# Mutating a nanobody against a DUF2218 domain-containing protein

The target is a DUF2218 domain-containing protein from Alphaproteobacteria: MAKTIAVVPTESGWKYVQQLCKHWAHKLEVDLGDQKGVVKFAEATAVMTSDAKALTVEIEASSADVLERMKAVVSSHLDRFAFREAPLPFEWKAA

The starting nanobody (VHH) is: QVQLQESGGGLVQPGGSLRLSCAASGFDFDVLHESWVRQAPGEGREWVSSIIDGTGEKFYAKSVKGRFTIARDNVKNTLYLLMDSLKSDDTAVYYCAKLYESGYYLYISWGQGTQVTVSS

Folding the sequences together gives this model.
């Protein structure tokens, strides 16, 4: 199991979480709650939480190789929803 | 593969109205957002408006806000741009664009463009 976290400064994090979760809801298991979205992939889970100042993204994956791919997948999709302020400053740290 | 075809452009007087259409064909199940972008002669491309798939949230450039309306007909798989109160500065080729996902890779398809000319 490999895990990482990024805390992204943005005031629009909740908007991006909703947009991304609704985008994937037709093909992935998605749990969208208040200020929180959980997306389950085959070999990874992304947990996104937001508040007024930041979007926090946590990814746990079955291996380091899967984790690296999923960091790229999640960040690229969030950047596209955040087109008005992209690129978002993802600084991934071991968790 | 997604194919996009714009229509509805033309010559119009200042203050007039036009409705642009962008019909999509092919399989495009995983759309993130759809946009209108315009290019005036000798200029770079300028973003005009976007609509987010799923949420339906709409965004407009300052230069068109209050005059243009973006809309989507999911049954016809068609994107619209309703343009009111047209000015000479709106003269451009208008392109539709669709941002979509296949295999978690992101792609953008563009239409061929439709000319809008606002002239006295």
């Amino acid at each position: 199991m490999a895990k990482t976290i990024a805390v992204v400064p943005t005031e629009s994090g909740w908007k991006y979480v909703q947009q991304l979760c609704k985008h994937w809801a037709h093909k992935l298991e998605v749990d969208l709650g208040d200020q929180k979205g959980v997306v389950k992939f085959a070999e990874a889970t992304a947990v996104m939480t937001s508040d007024a100042k930041a979007l926090t993204v946590e990814i746990e994956a079955s291996s380091a190789d899967v984790l690296e791919r999923m960091k790229a997948v999640v960040s690229s999709h969030l950047d596209r929803f955040a087109f008005r302020e992209a690129p978002l400053p993802f600084e991934w740290k071991a968790a | 593969q997604v194919q996009l075809q714009e229509s509805g452009g033309g010559l119009v007087q200042p203050g007039g109205s036009l409705r642009l259409s962008c019909a999509a064909s092919g399989f495009d199940f995983d759309v993130l957002h759809e946009s209108w972008v315009r290019q005036a002669p000798g200029e770079g491309r300028e973003w005009v408006s976007s609509i987010i798939d799923g949420t339906g949230e709409k965004f407009y450039a300052k230069s068109v806000k209050g005059r243009f309306t973006i809309a989507r007909d999911n049954v016809k798989n068609t994107l619209y741009l309703l343009m009111d109160s047209l000015k000479s500065d709106d003269t451009a080729v208008y392109y539709c664009a669709k941002l979509y996902e296949s295999g978690y890779y992101l792609y953008i398809s563009w239409g061929q463009g439709t000319q809008v000319t606002v002239s006295s």

The site is mostly helical and rich in basic residues, including the target's Lys15, Lys22, Lys27, Arg80 and Arg84. Its Trp24, Leu28, Phe41, Val73, Phe81 and Phe83 supply nonpolar surface. Numbering runs sequentially along each chain and follows no antibody scheme.

All structures and binding outcomes here come from computation, not experiment. Each trial mutates the running best, initially the starting nanobody, and is compared with it.

## Trial 1: E101G and L106Y

With E101G and L106Y, predicted binding weakens sharply. In CDR3, Glu101 hydrogen-bonds to the target's His23, Trp24 and His77 and forms a salt bridge with its Lys27, while the binder's Leu106 rests against target Ser76, His77 and Arg80. The variant cannot be placed reliably. Losing the polar network, crowding by tyrosine, or both could be responsible.

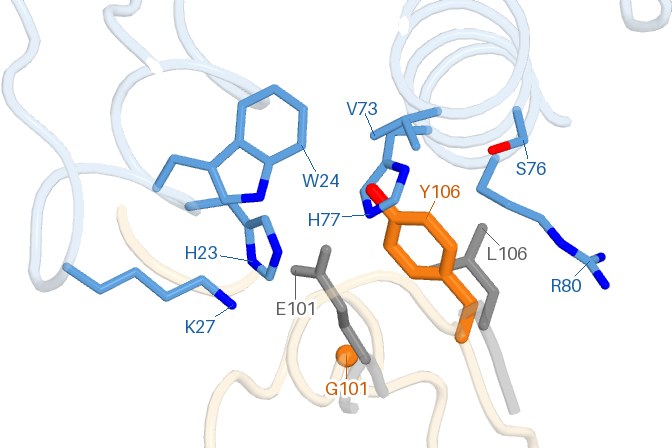
E101G and L106Y overlaid on the earlier pose, with old side chains gray, new ones orange and target residues, including His23, Lys27 and His77, blue. In every panel, a dashed line is a polar contact in that particular model; the text counts only contacts that most of the models share.

## Trial 2: L32E and L106I

The L32E and L106I mutations severely compromise predicted affinity. Leu32 in CDR1 lies against the target's His23 and Phe81, where a carboxylate is probably costly to bury. Isoleucine also reshapes the CDR3 contact at 106, and no dependable pose emerges to separate the effects.

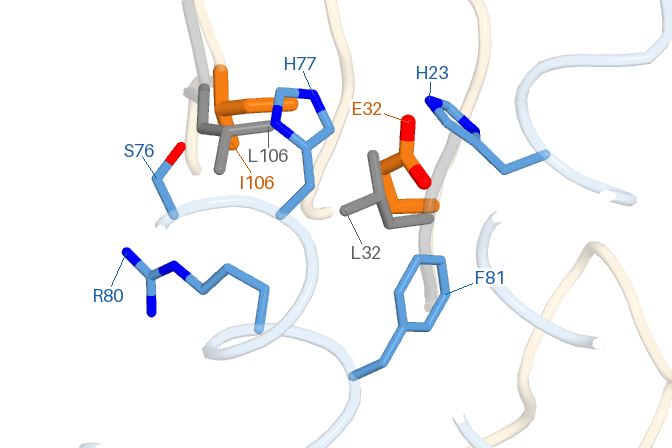
L32E and L106I overlaid on the earlier pose, near target His23, His77 and Phe81.

## Trial 3: E57W and E101Y

E57W and E101Y: modelled binding deteriorates greatly. Glu57 in CDR2 pairs with the target's Lys15 and hydrogen-bonds to its Gln19. Both mutations replace a lysine's acidic partner with a bulky ring, which may be why the variant finds no convincing binding position.

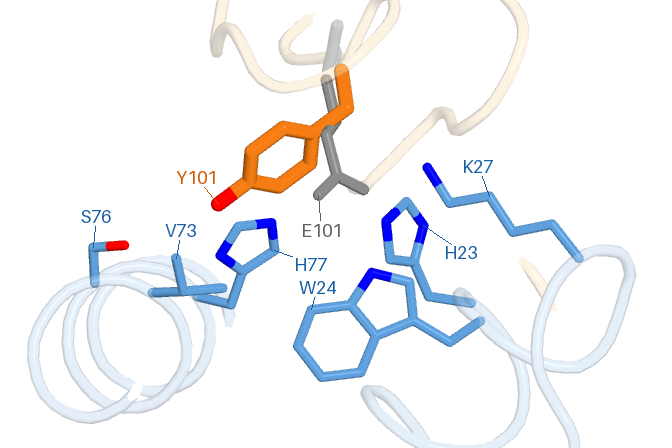
E101Y overlaid on the earlier pose, near target His23, Trp24, Lys27 and His77.

## Trial 4: F29I and D30G

For F29I and D30G, the prediction is that binding worsens. Position 29 in CDR1 makes no lasting target contact with either side chain. Its neighbor Asp30 hydrogen-bonds to the target's His26 and forms a salt bridge with its Lys27, whereas glycine only grazes target His23. That loss is the likelier cause, though F29I could alter the loop's shape.

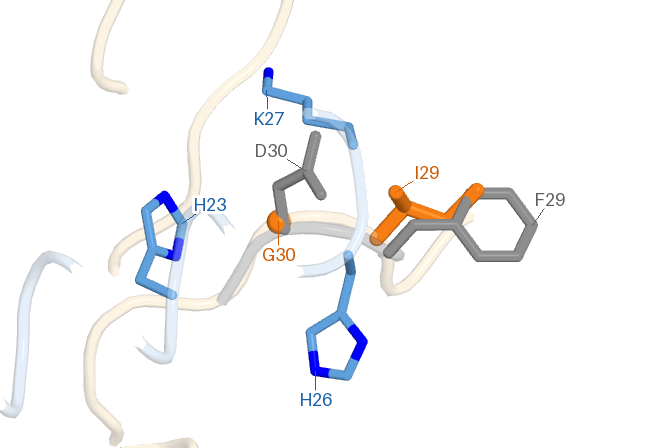
D30G and F29I with target His23, His26 and Lys27.

## Trial 5: G54V

With G54V, predicted binding improves. Gly54 in CDR2 has no persistent contact, but valine settles against the target's Lys22 and His23. Covering the lysine's hydrocarbon stem and the histidine ring plausibly outweighs the contact lost between binder Thr55 and target Gln19. G54V is carried forward.

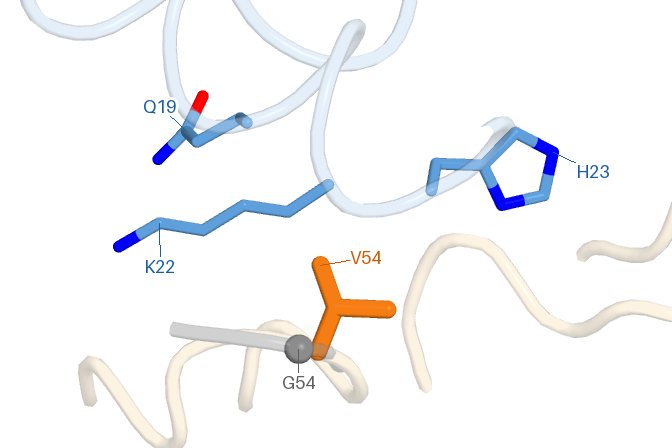
G54V with target Gln19, Lys22 and His23.

## Trial 6: Y104D

The Y104D mutation greatly reduces expected affinity. Tyr104 in CDR3 sits among the target's Trp24, Leu28, Phe41 and Val73. Aspartate gives up those contacts for a salt bridge with target Arg69, apparently a poor exchange for covering a hydrophobic patch.

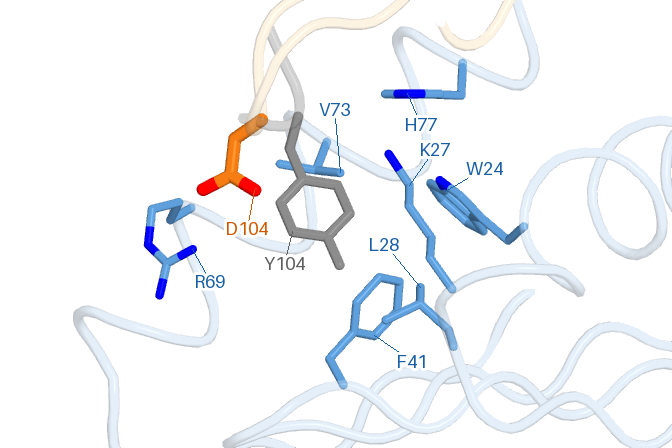
Y104D with target Trp24, Leu28, Phe41, Arg69 and Val73.

## Trial 7: H33E and Y105S

H33E and Y105S: computed binding falls far below the running best. His33 in CDR1 hydrogen-bonds to the backbone of target Arg80, while glutamate merely brushes that residue and target Phe83. Binder Glu57 also loses its packing against target Lys15. Position 105 in CDR3 has no stable contact before or after, so any effect there is presumably indirect.

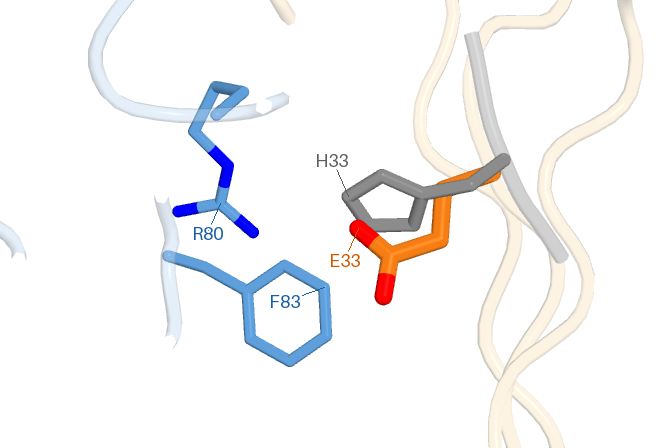
H33E with target Arg80 and Phe83.

## Trial 8: E57Y

For E57Y alone, binding is predicted to worsen. Tyrosine keeps none of the glutamate's contacts with the target's Lys15 and Gln19 and establishes no others. This suggests that the position needs a charged, hydrogen-bonding group more than extra surface.

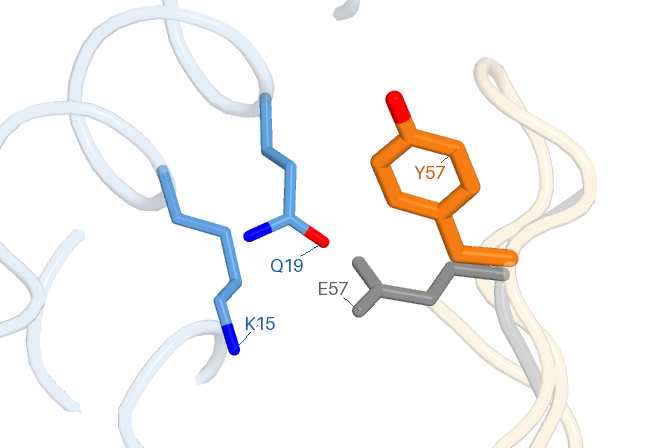
E57Y with target Lys15 and Gln19.

## Trial 9: Y104F and L106P

With Y104F and L106P, modelled binding weakens. Phenylalanine retains the hydrophobic patch and adds target Lys27. Proline touches target Arg80 but abandons its Ser76 and His77, and among other shifts, binder Glu57 stops packing against target Lys15. Proline's constrained backbone makes it the likelier culprit, although the pair does not isolate it.

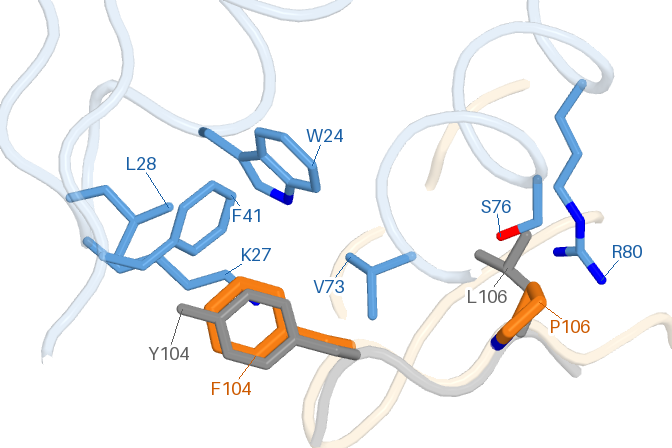
Y104F and L106P with target Trp24, Phe41, Ser76 and Arg80.

## Trial 10: S50G and F59W

The S50G and F59W mutations cut predicted affinity steeply. Both original CDR2 residues touch the target's Phe83, and Phe59 also reaches target Arg84. Glycine loses its contact, and tryptophan keeps only Phe83. Binder Trp47 lets go of that ring too, while binder His33 loses its hydrogen bond and Asp30 its packing on target His26. The fit around Phe83 appears easily disturbed.

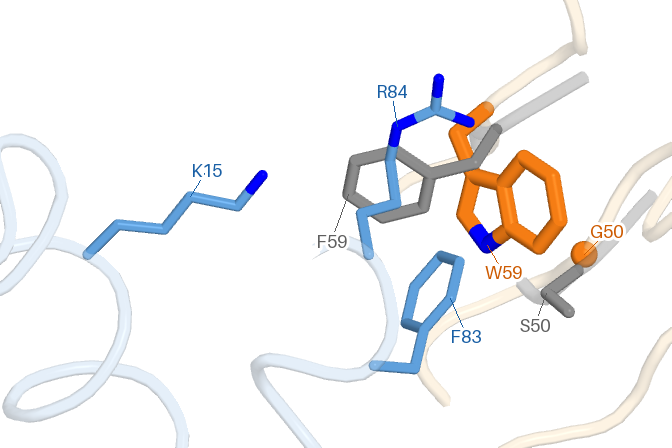
S50G and F59W with target Lys15, Phe83 and Arg84.

## Trial 11: L32F and L99E

L32F and L99E: predicted binding deteriorates versus the running best. In CDR3, Glu99 keeps leucine's contact with target Arg80 and adds a salt bridge, and binder Phe32 now reaches that arginine as well. However, the binder loses the His33 hydrogen bond, the Ile52 contact with target Gln19 and the Val54 contact with target His23. Local gains may come at the expense of the surrounding fit.

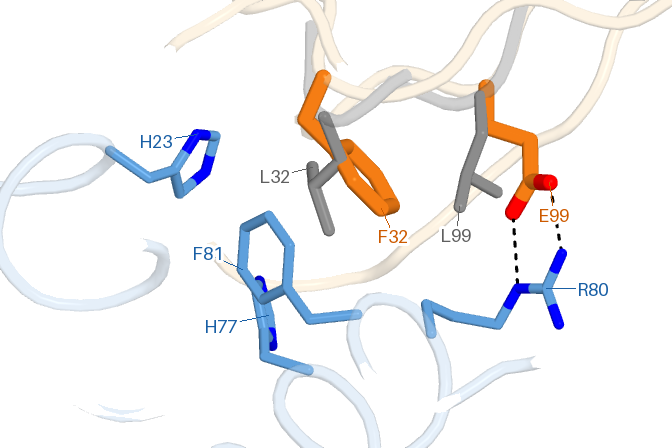
L32F and L99E with target His23, Arg80 and Phe81.

## Trial 12: L32I and Y104L

For L32I and Y104L, computed binding holds about steady, and the running best stays. Isoleucine preserves the contacts with target His23 and Phe81, while leucine covers target Trp24, Phe41 and Val73 but misses Leu28. A few contacts elsewhere drop out, including the binder's His33 hydrogen bond, yet both positions seem to tolerate these hydrophobic replacements.

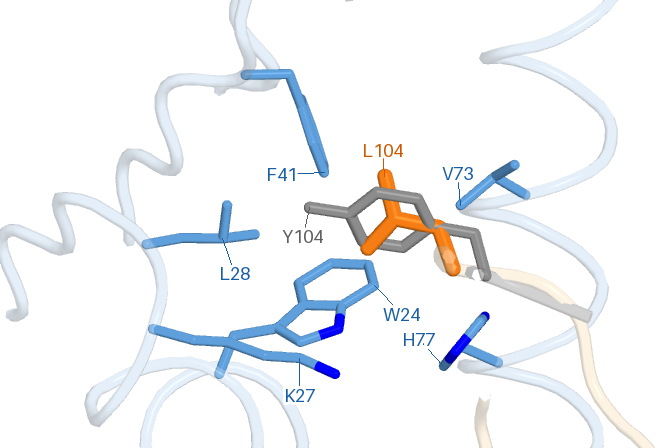
Y104L with target Trp24, Leu28, Phe41 and Val73.

## Trial 13: D30K and E57A

With D30K and E57A, expected binding weakens drastically. The target's Lys27 and Lys15 each lose an acidic partner, and the new lysine brings positive charge to a basic surface. Electrostatics is a reasonable explanation, though the variant's pose is too uncertain to confirm it.

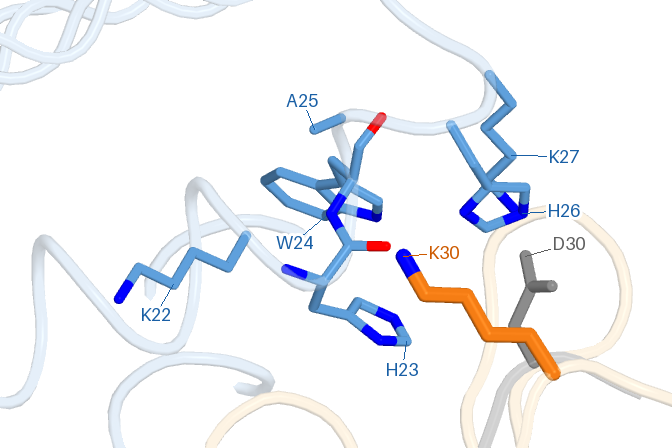
D30K overlaid on the earlier pose, near target Lys22, His26 and Lys27.

## Trial 14: V31T and Y104F

The V31T and Y104F mutations boost predicted affinity, and both are carried forward. Position 31 in CDR1 only skims target His23 either way. Binder Phe104 keeps the hydrophobic patch and again adds target Lys27. Dropping the hydroxyl may suit that patch, and threonine may suit an exposed position, but the contacts do not settle which matters.

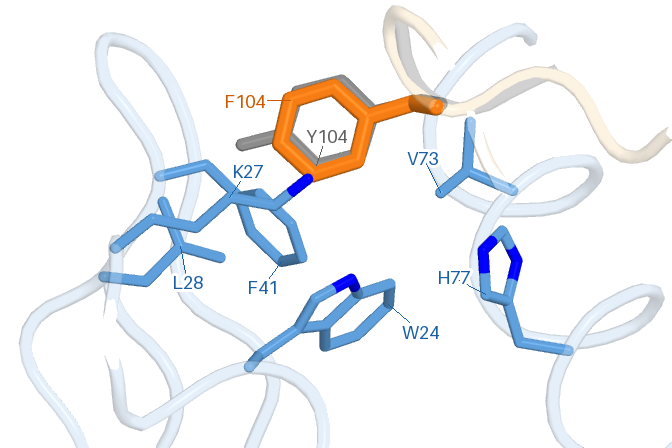
Y104F with target Trp24, Lys27, Leu28, Phe41 and Val73.

## Trial 15: H33M and L99D

H33M and L99D: modelled binding improves over the running best, and both are kept. Methionine trades histidine's backbone hydrogen bond for packing against the target's Arg80 and Phe83. Aspartate adds a salt bridge to Arg80, which binder Leu32 now touches too. Glutamate also made that bridge in trial 11, so the bridge alone seems insufficient; the shorter acid or its different companion may make the difference.

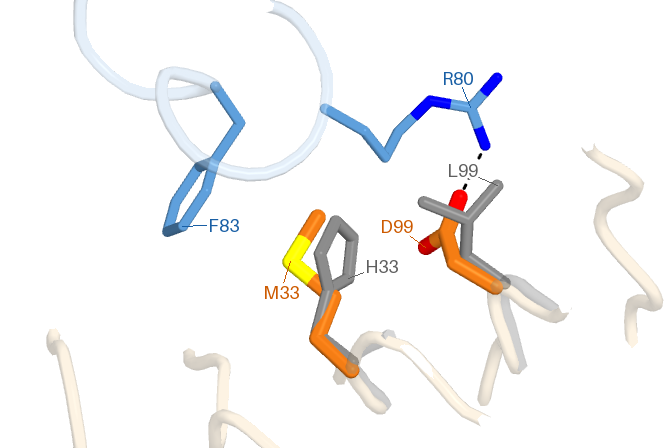
H33M and L99D with target Arg80 and Phe83.

## Trial 16: M33V and S50W

For M33V and S50W, predicted binding is much worse. The shorter valine hardly reaches target Arg80 and loses target Phe83. Tryptophan touches Phe83 as serine did, but binder Phe59 no longer does, which suggests crowding. Binder Asp30 also loses its packing against target His26.

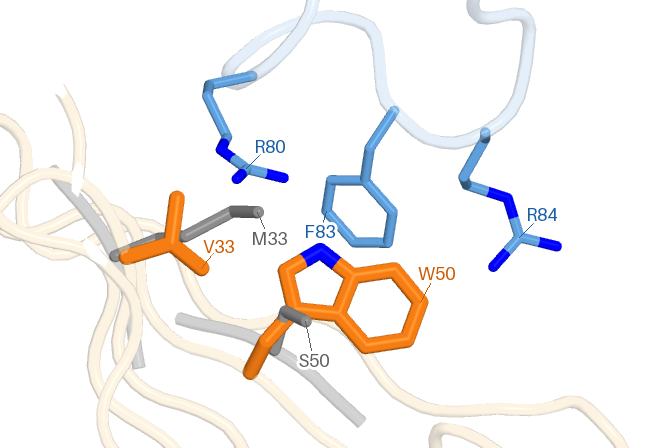
M33V and S50W with target Arg80, Phe83 and Arg84.

## The resulting design

The overall best carries V31T, H33M, G54V, L99D and Y104F, and is predicted to bind far better than the start, with a confidently modelled interface.

Its sequence is: QVQLQESGGGLVQPGGSLRLSCAASGFDFDTLMESWVRQAPGEGREWVSSIIDVTGEKFYAKSVKGRFTIARDNVKNTLYLLMDSLKSDDTAVYYCAKDYESGFYLYISWGQGTQVTVSS

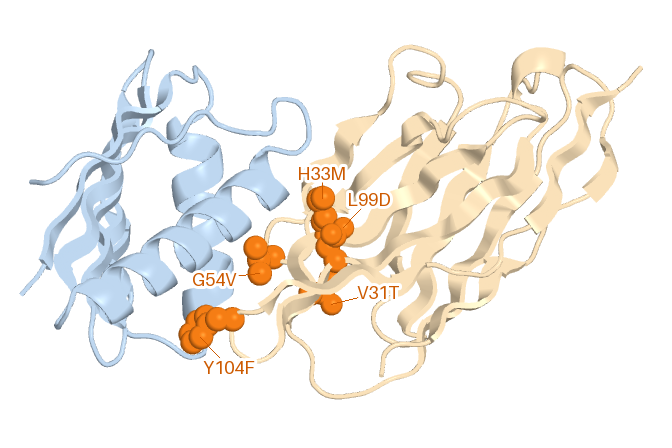
The final complex, with the target pale blue, the binder pale orange and side chains that differ from the start as orange spheres.

## What this target wants

The predictions favor acids facing the target's basic residues: binder Asp30 and Glu101 at Lys27, Glu57 at Lys15, and Asp99 at Arg80, the last in company with Met33.

They also favor well-fitted hydrophobic side chains. Binder position 104 covers the patch around target Trp24, with phenylalanine in the best design and leucine apparently tolerated. The binder's Leu32 and Val54 lie against target His23, while its Met33, Trp47, small Ser50 and Phe59 gather around target Phe83.

The predictions argue against removing the acids, putting charge at binder position 104 or probably 32, and reshuffling side-chain sizes at 50 and 59. Much of this evidence comes from paired mutations, and the cleanest lessons are valine over glycine at 54, glutamate over tyrosine at 57, and hydrophobic packing over a salt bridge at 104.